Tuning a minibinder against the flavoprotein WrbA

The starting design was a 94-residue minibinder that laid its second helix across a helix and neighbouring loops of the bacterial flavoprotein WrbA, with its first helix touching one edge of the site.

Target: MKHLLIVYHTQSGNTGRLAAAVEAGARAAEGVELRCLRAFDAGVDDLAWCEALLLGTPENFGYMSGALKDFFDRTYYPLEGQLTGLPYAIFISAGNDGTNAVREIERIATGYGWRAVAPAHIARGEIQPADLEACEALGAAMAEGLAMGIF

Starting binder: SLDDPNDDPEIKELKKQLQKKFEELEKLQQKLTRKYKGSKEMDELYKIIFKVMLILAAFKRVAKREKDDEKKKEKFRNMLKALDVLEEELKKFL

Structure prediction before any mutation:
Amino acid sequence: MKHLLIVYHTQSGNTGRLAAAVEAGARAAEGVELRCLRAFDAGVDDLAWCEALLLGTPENFGYMSGALKDFFDRTYYPLEGQLTGLPYAIFISAGNDGTNAVREIERIATGYGWRAVAPAHIARGEIQPADLEACEALGAAMAEGLAMGIF
Amino acid sequence: SLDDPNDDPEIKELKKQLQKKFEELEKLQQKLTRKYKGSKEMDELYKIIFKVMLILAAFKRVAKREKDDEKKKEKFRNMLKALDVLEEELKKFL
């Protein structure tokens, strides 16, 4: 049974809708055990448990949420050097950009030694059906690759 | 189920072709990820592999949920074409 972790924060509910789509997509794959947690509820044990990671946050003030940053602050040193090569991908809700939140998460992921498997999905403005479809596809593809032992 | 005894004969054939292609791609992808483990080339390799996984997920969804036989056939033909392109991209890493 392969282990997939989804960690996200949501303020207005937009990222929560994206996370639900990601979770639904991942759940369609067989052979994957899934944890989908708010960033404040996730910790060292969850990150050490996972074999692939999906990260979600709003972009607020050109940056990731404080909750997701807090998750990184709490988990980096206890697990330093232990997660090299961990496959990950990102989903963002944003007003009109989102690219700086992605860049800053990728900078931290580089410090961990994680490896991006997909471009980030950025939902800009109101969540559209295409954003939910893209997030469902993201979750499904991550879970399938993980179950197959390729990621 | 992915195998449906009531499928149109062309759908049965397309499913067989897709399943065979995915089996071949699985072996190729496993070989390449072992070969390039820890290398810079893994970044580009993972991007291609992710596209293959997107098509696999779509194949499973269409096989289970698309009820229009002509749309199903068209989608499966397009998936085979896309997989051929991605296979050629992967082979550049051999």
């Amino acid at each position: 049974m392969k282990h997939l972790l989804i960690v996200y924060h949501t303020q207005s509910g937009n990222t929560g809708r994206l996370a639900a789509a990601v979770e639904a997509g991942a759940r369609a794959a067989e052979g994957v055990e899934l944890r989908c947690l708010r960033a404040f509820d996730a910790g060292v044990d969850d990150l050490a448990w996972c074999e692939a990671l999906l990260l979600g946050t709003p972009e607020n003030f050109g940056y990731m949420s404080g909750a997701l940053k807090d998750f990184f602050d709490r988990t980096y040193y206890p697990l330093e050097g232990q997660l090299t090569g961990l496959p990950y991908a990102i989903f963002i809700s944003a007003g009109n950009d989102g690219t700086n939140a992605v860049r800053e998460i990728e900078r931290i992921a580089t410090g961990y030694g994680w490896r991006a498997v997909a471009p980030a999905h950025i939902a800009r403005g109101e969540i559209q059906p295409a954003d939910l479809e893209a997030c469902e596809a993201l979750g499904a593809a991550m879970a399938e690759g993980l179950a197959m032992g390729i990621f | 189920s992915l195998d449906d005894p009531n499928d149109d004969p062309e759908i049965k054939e397309l499913k067989k072709q897709l399943q065979k292609k995915f089996e071949e791609l699985e072996k190729l992808q496993q070989k390449l990820t072992r070969k390039y483990k820890g290398s810079k080339e893994m970044d580009e390799l993972y991007k291609i592999i992710f596209k293959v996984m997107l098509i696999l997920a779509a194949f499973k969804r269409v096989a289970k949920r698309e009820k229009d036989d002509e749309k199903k056939k068209e989608k499966f033909r397009n998936m085979l074409k896309a997989l051929d392109v991605l296979e050629e991209e992967l082979k550049k890493f051999l």

Each step tested a swap against the incumbent, the best design so far. All structures and outcomes here were computed from models of the interface, not measured.

The first step was M53A. The binder's M53 lay against the target's A141, E144, G145, M148 and F151. The result was a large predicted loss. Alanine reached only A141, suggesting that methionine's long, flexible chain was needed to cover this patch.

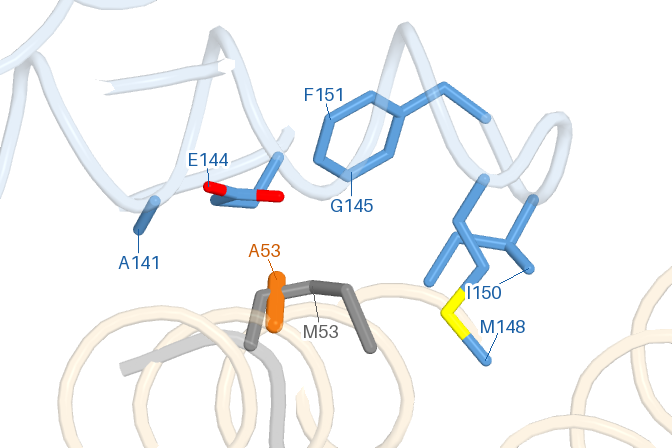
M53A near the target's A141, M148 and F151, with the old side chain gray, the new one orange and target residues blue. These views use one predicted model apiece and draw its polar contacts as dashes; the text counts only contacts that most of the models share.

Next came F50A, at a ring that touched the target's V117, A118, L138, A141 and F151. The predicted loss was large, and the binder could no longer be placed reliably. A methyl group probably left too much of this hydrophobic surface unfilled.

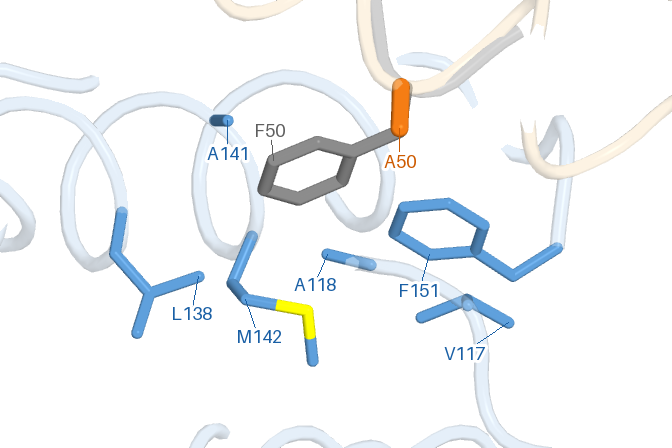
F50A beside the target's V117, A118, L138, A141 and F151.

R61M replaced an arginine with no consistent target contact. The prediction hardly moved. Methionine rested against the target's E136, apparently to little benefit.

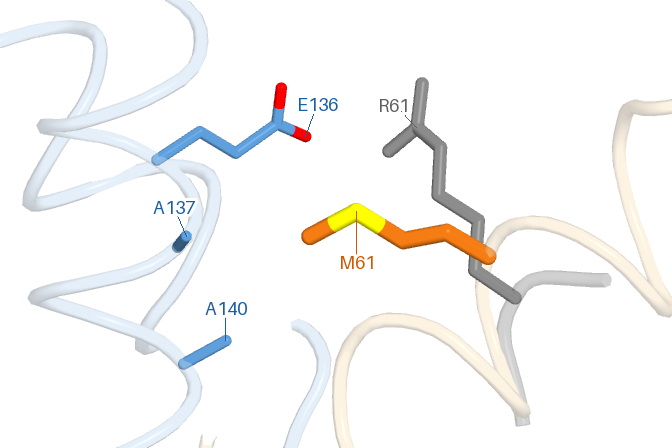
R61M with the target's E136, A137 and A140.

Y46K changed a tyrosine that leaned on the target's R115, V117 and F151. A large predicted loss followed, with no dependable binding pose. Lysine likely failed to replace the ring's flat packing surface, and it would put a positive charge near R115.

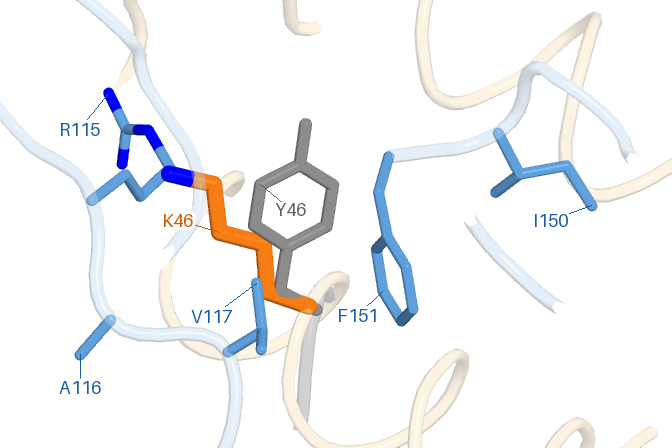
Y46K laid onto the incumbent's pose, near the target's R115, V117 and F151.

On the binder's first helix, E26S shortened a glutamate that packed against the target's M148. This was a predicted loss. Serine only grazed M148 and I150, and while the binder's M53 picked up I150, its F50 lost F151. Glutamate's reach probably mattered here.

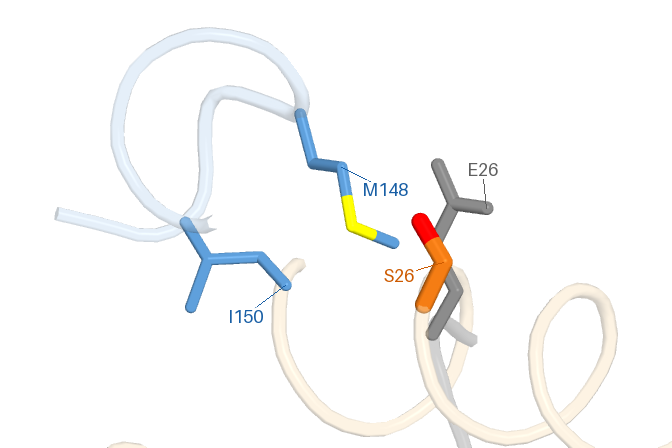
E26S beside the target's M148 and I150.

R61A returned to the arginine that lacked a steady partner. The outcome was again a predicted tie. Alanine found no partner either, so this side chain seemed dispensable in the starting design.

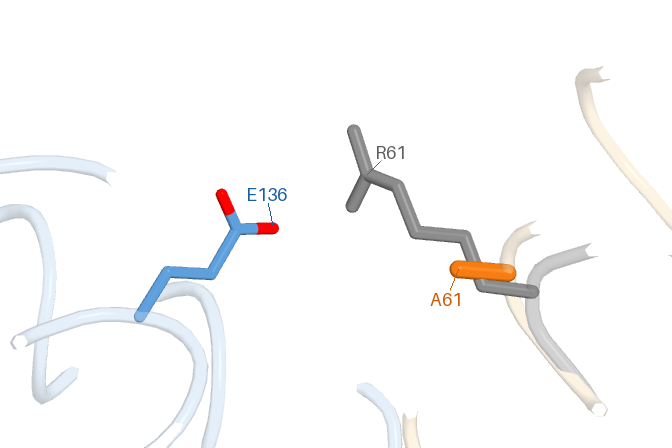
R61A and the target's E136.

F50L put leucine in place of the ring spanning the target's V117, A118, L138, A141 and F151. It brought a predicted loss. Leucine held only A118; elsewhere, the binder's T33 gained the target's I150 and its A57 lost A140. Hydrophobicity alone was apparently insufficient without the ring's size and shape.

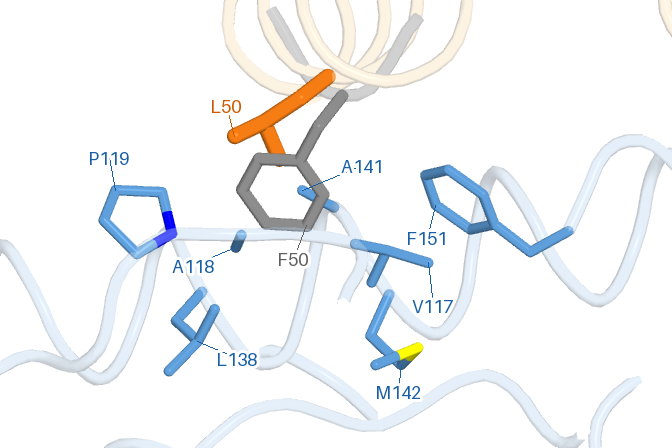
F50L among the target's V117, A118, L138, A141 and F151.

F50Y added a hydroxyl to that same ring. This was a predicted gain, and the variant became the incumbent. Tyrosine kept the target's A118, L138 and A141 and reached P119, while V117 and F151 dropped out of its contacts in this model. No hydrogen bond appeared for the hydroxyl, so a better-seated ring is the likelier explanation.

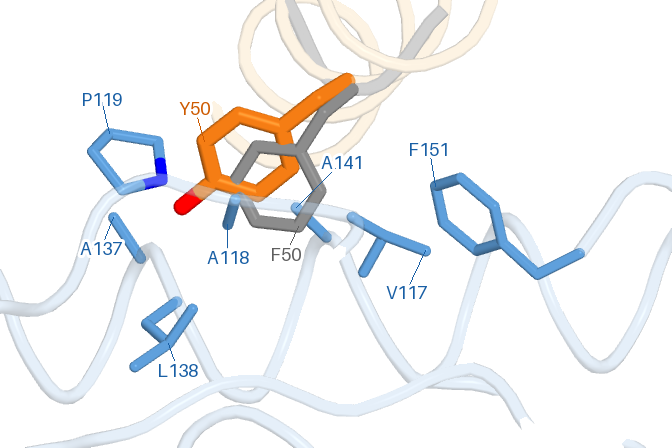
F50Y among the target's A118, P119, L138 and A141.

With Y50 in place, K60E reversed the charge of a lysine that packed against the target's E144 and formed a salt bridge with it. The predicted loss was large, and no reliable pose emerged. The swap presumably turned an attraction into repulsion between glutamates.

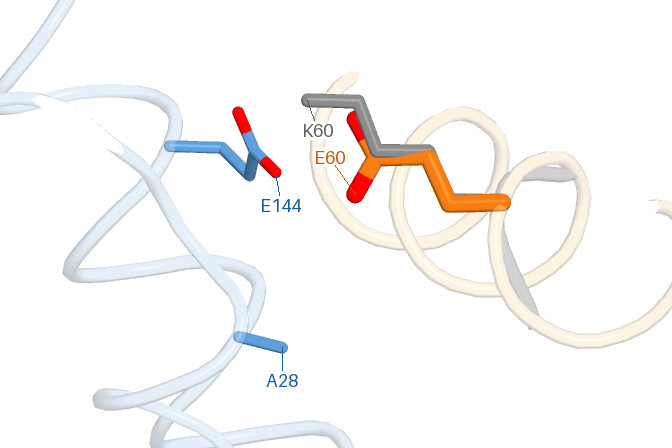
K60E laid onto the incumbent's pose, with the target's E144 and A28.

A57G removed a methyl group that sat against the target's A140. It gave a predicted gain and was carried forward alongside Y50. Glycine scarcely met A140, but the binder's T33 now touched the target's I150, and its R61 touched E136. Glycine usually destabilizes a helix, but here it may have let the two proteins settle closer.

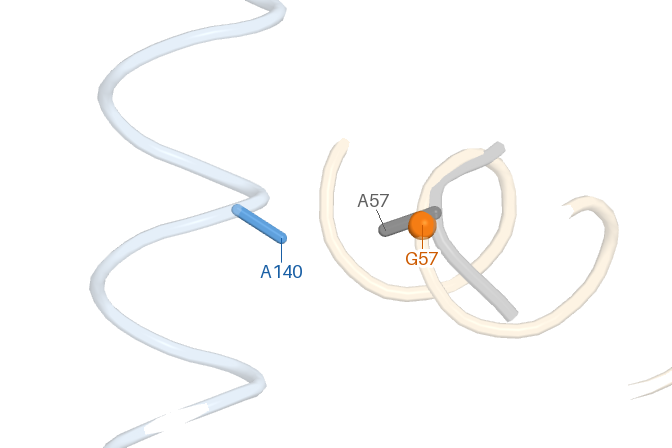
A57G opposite the target's A140.

M53A was then tried on the new incumbent, where methionine touched the target's A141, E144, G145, M148, I150 and F151. Once more there was a predicted loss, though a smaller one than before. Alanine kept only A141, and the backbone hydrogen bond between the binder's S39 and the target's R115 disappeared. The long side chain still seemed necessary to fill the space.

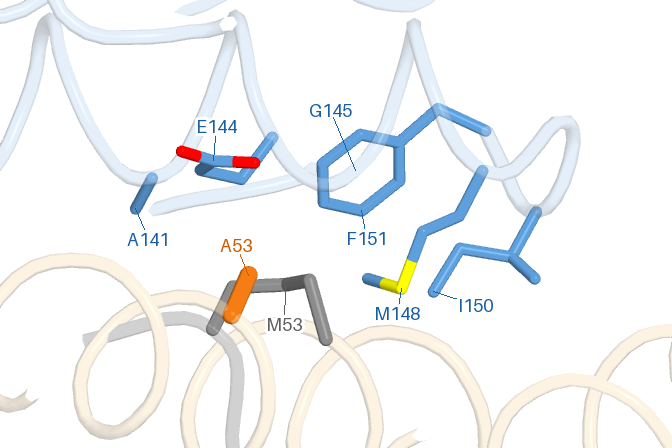
M53A with the target's A141, E144, G145, M148, I150 and F151.

L56A trimmed a leucine lying against the target's E144. The step ended in a predicted loss. Alanine still touched E144, but the binder's T33 lost the target's I150. Leucine's bulk may have helped to steady the interface.

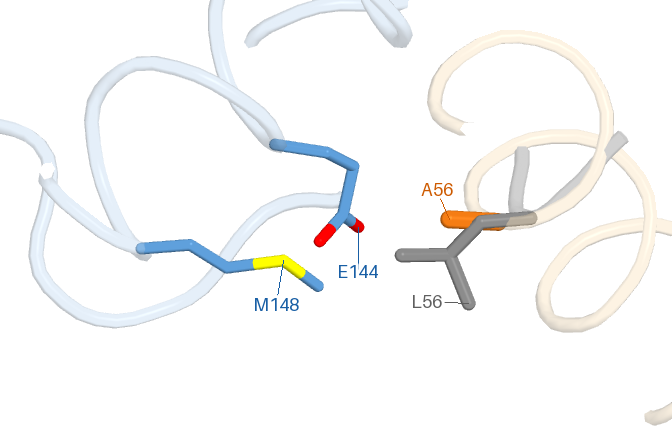
L56A near the target's E144 and M148.

R61K altered the arginine that now rested on the target's E136. A predicted loss resulted. Lysine formed a salt bridge with E136, so the contacts do not explain the drop. The earlier neutral swaps here were made before Y50 and G57 arrived, which limits comparison.

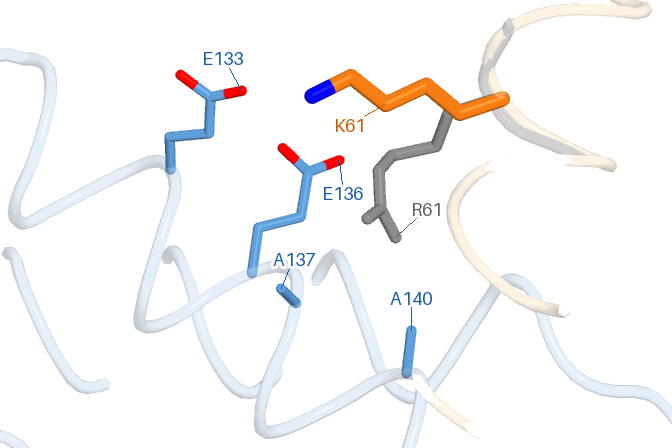
R61K with the target's E133, E136, A137 and A140.

I49L rearranged a side chain that packed on the target's I150 and F151. It came out as a predicted loss. Leucine kept I150 but not F151. The binder's Y46 gained I150, but its T33 lost that contact, and hydrogen bonds vanished between its Q30 and the target's M148 backbone and between its S39 and the target's R115. Moving the side chain's branch outward probably disturbed the fit.

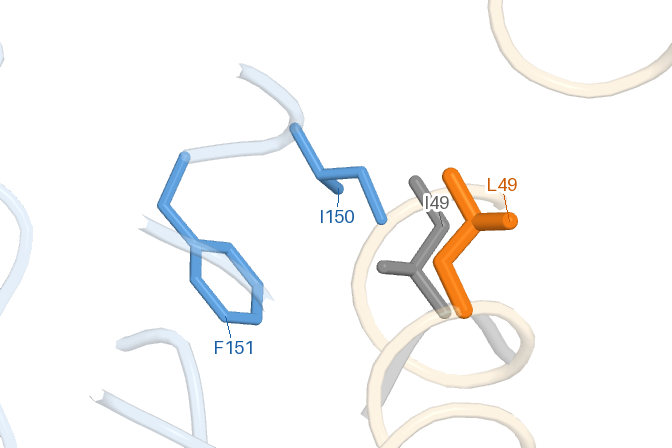
I49L beside the target's I150 and F151.

I49V shortened the same isoleucine against the target's I150 and F151. The prediction was essentially unchanged, and the incumbent stayed. Valine kept both contacts, although the binder's T33 lost I150. Like isoleucine, valine branches next to the backbone, a shape that seemed to matter more than size.

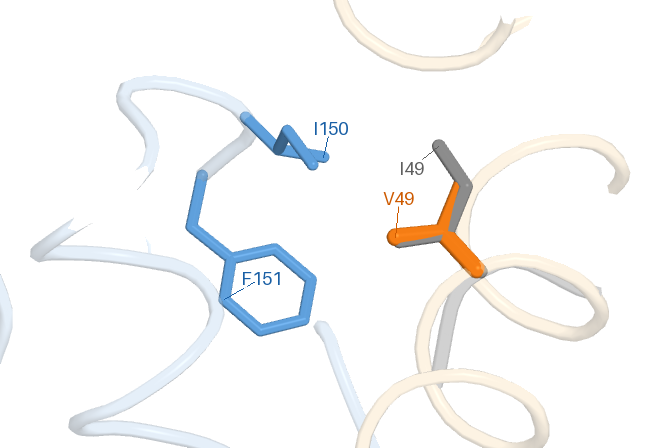
I49V beside the target's I150 and F151.

The best design was F50Y/A57G, a large predicted gain over the start. In its confidently modelled interface, the binder's Y50 touched the target's F151 as well as P119, and its R65 formed a salt bridge with the target's E136.

Final binder: SLDDPNDDPEIKELKKQLQKKFEELEKLQQKLTRKYKGSKEMDELYKIIYKVMLILGAFKRVAKREKDDEKKKEKFRNMLKALDVLEEELKKFL

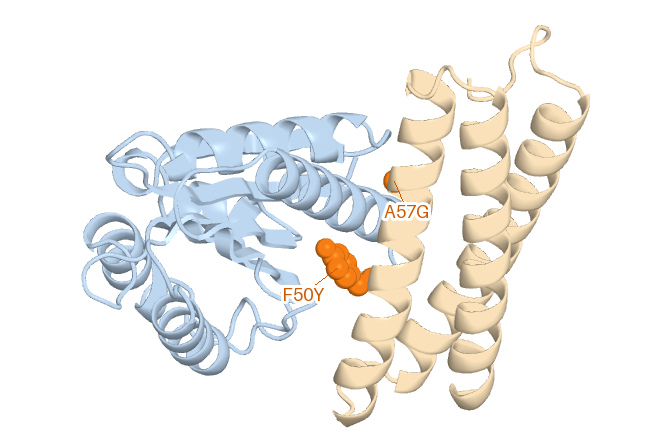
The final complex, with the target pale blue, the binder pale orange and the changed positions as orange spheres.

For this target, the predictions favored a hydrophobic core on the binder's second helix: an aromatic ring at 46 against the target's R115, V117 and F151, isoleucine or valine at 49 against I150 and F151, an aromatic at 50, preferably tyrosine, and methionine at 53 reaching from A141 to M148. Around that core they favored the binder's K60 and L56 against the target's E144, its E26 against M148, and glycine at 57 opposite A140. The binder's D43 also paired with the target's R115, though it was never varied.

They argued against shrinking binder positions 26, 50, 53 or 56, and against lysine at 46, leucine at 49 or a negative charge at 60. At 61, no replacement improved on arginine, even one that added a salt bridge.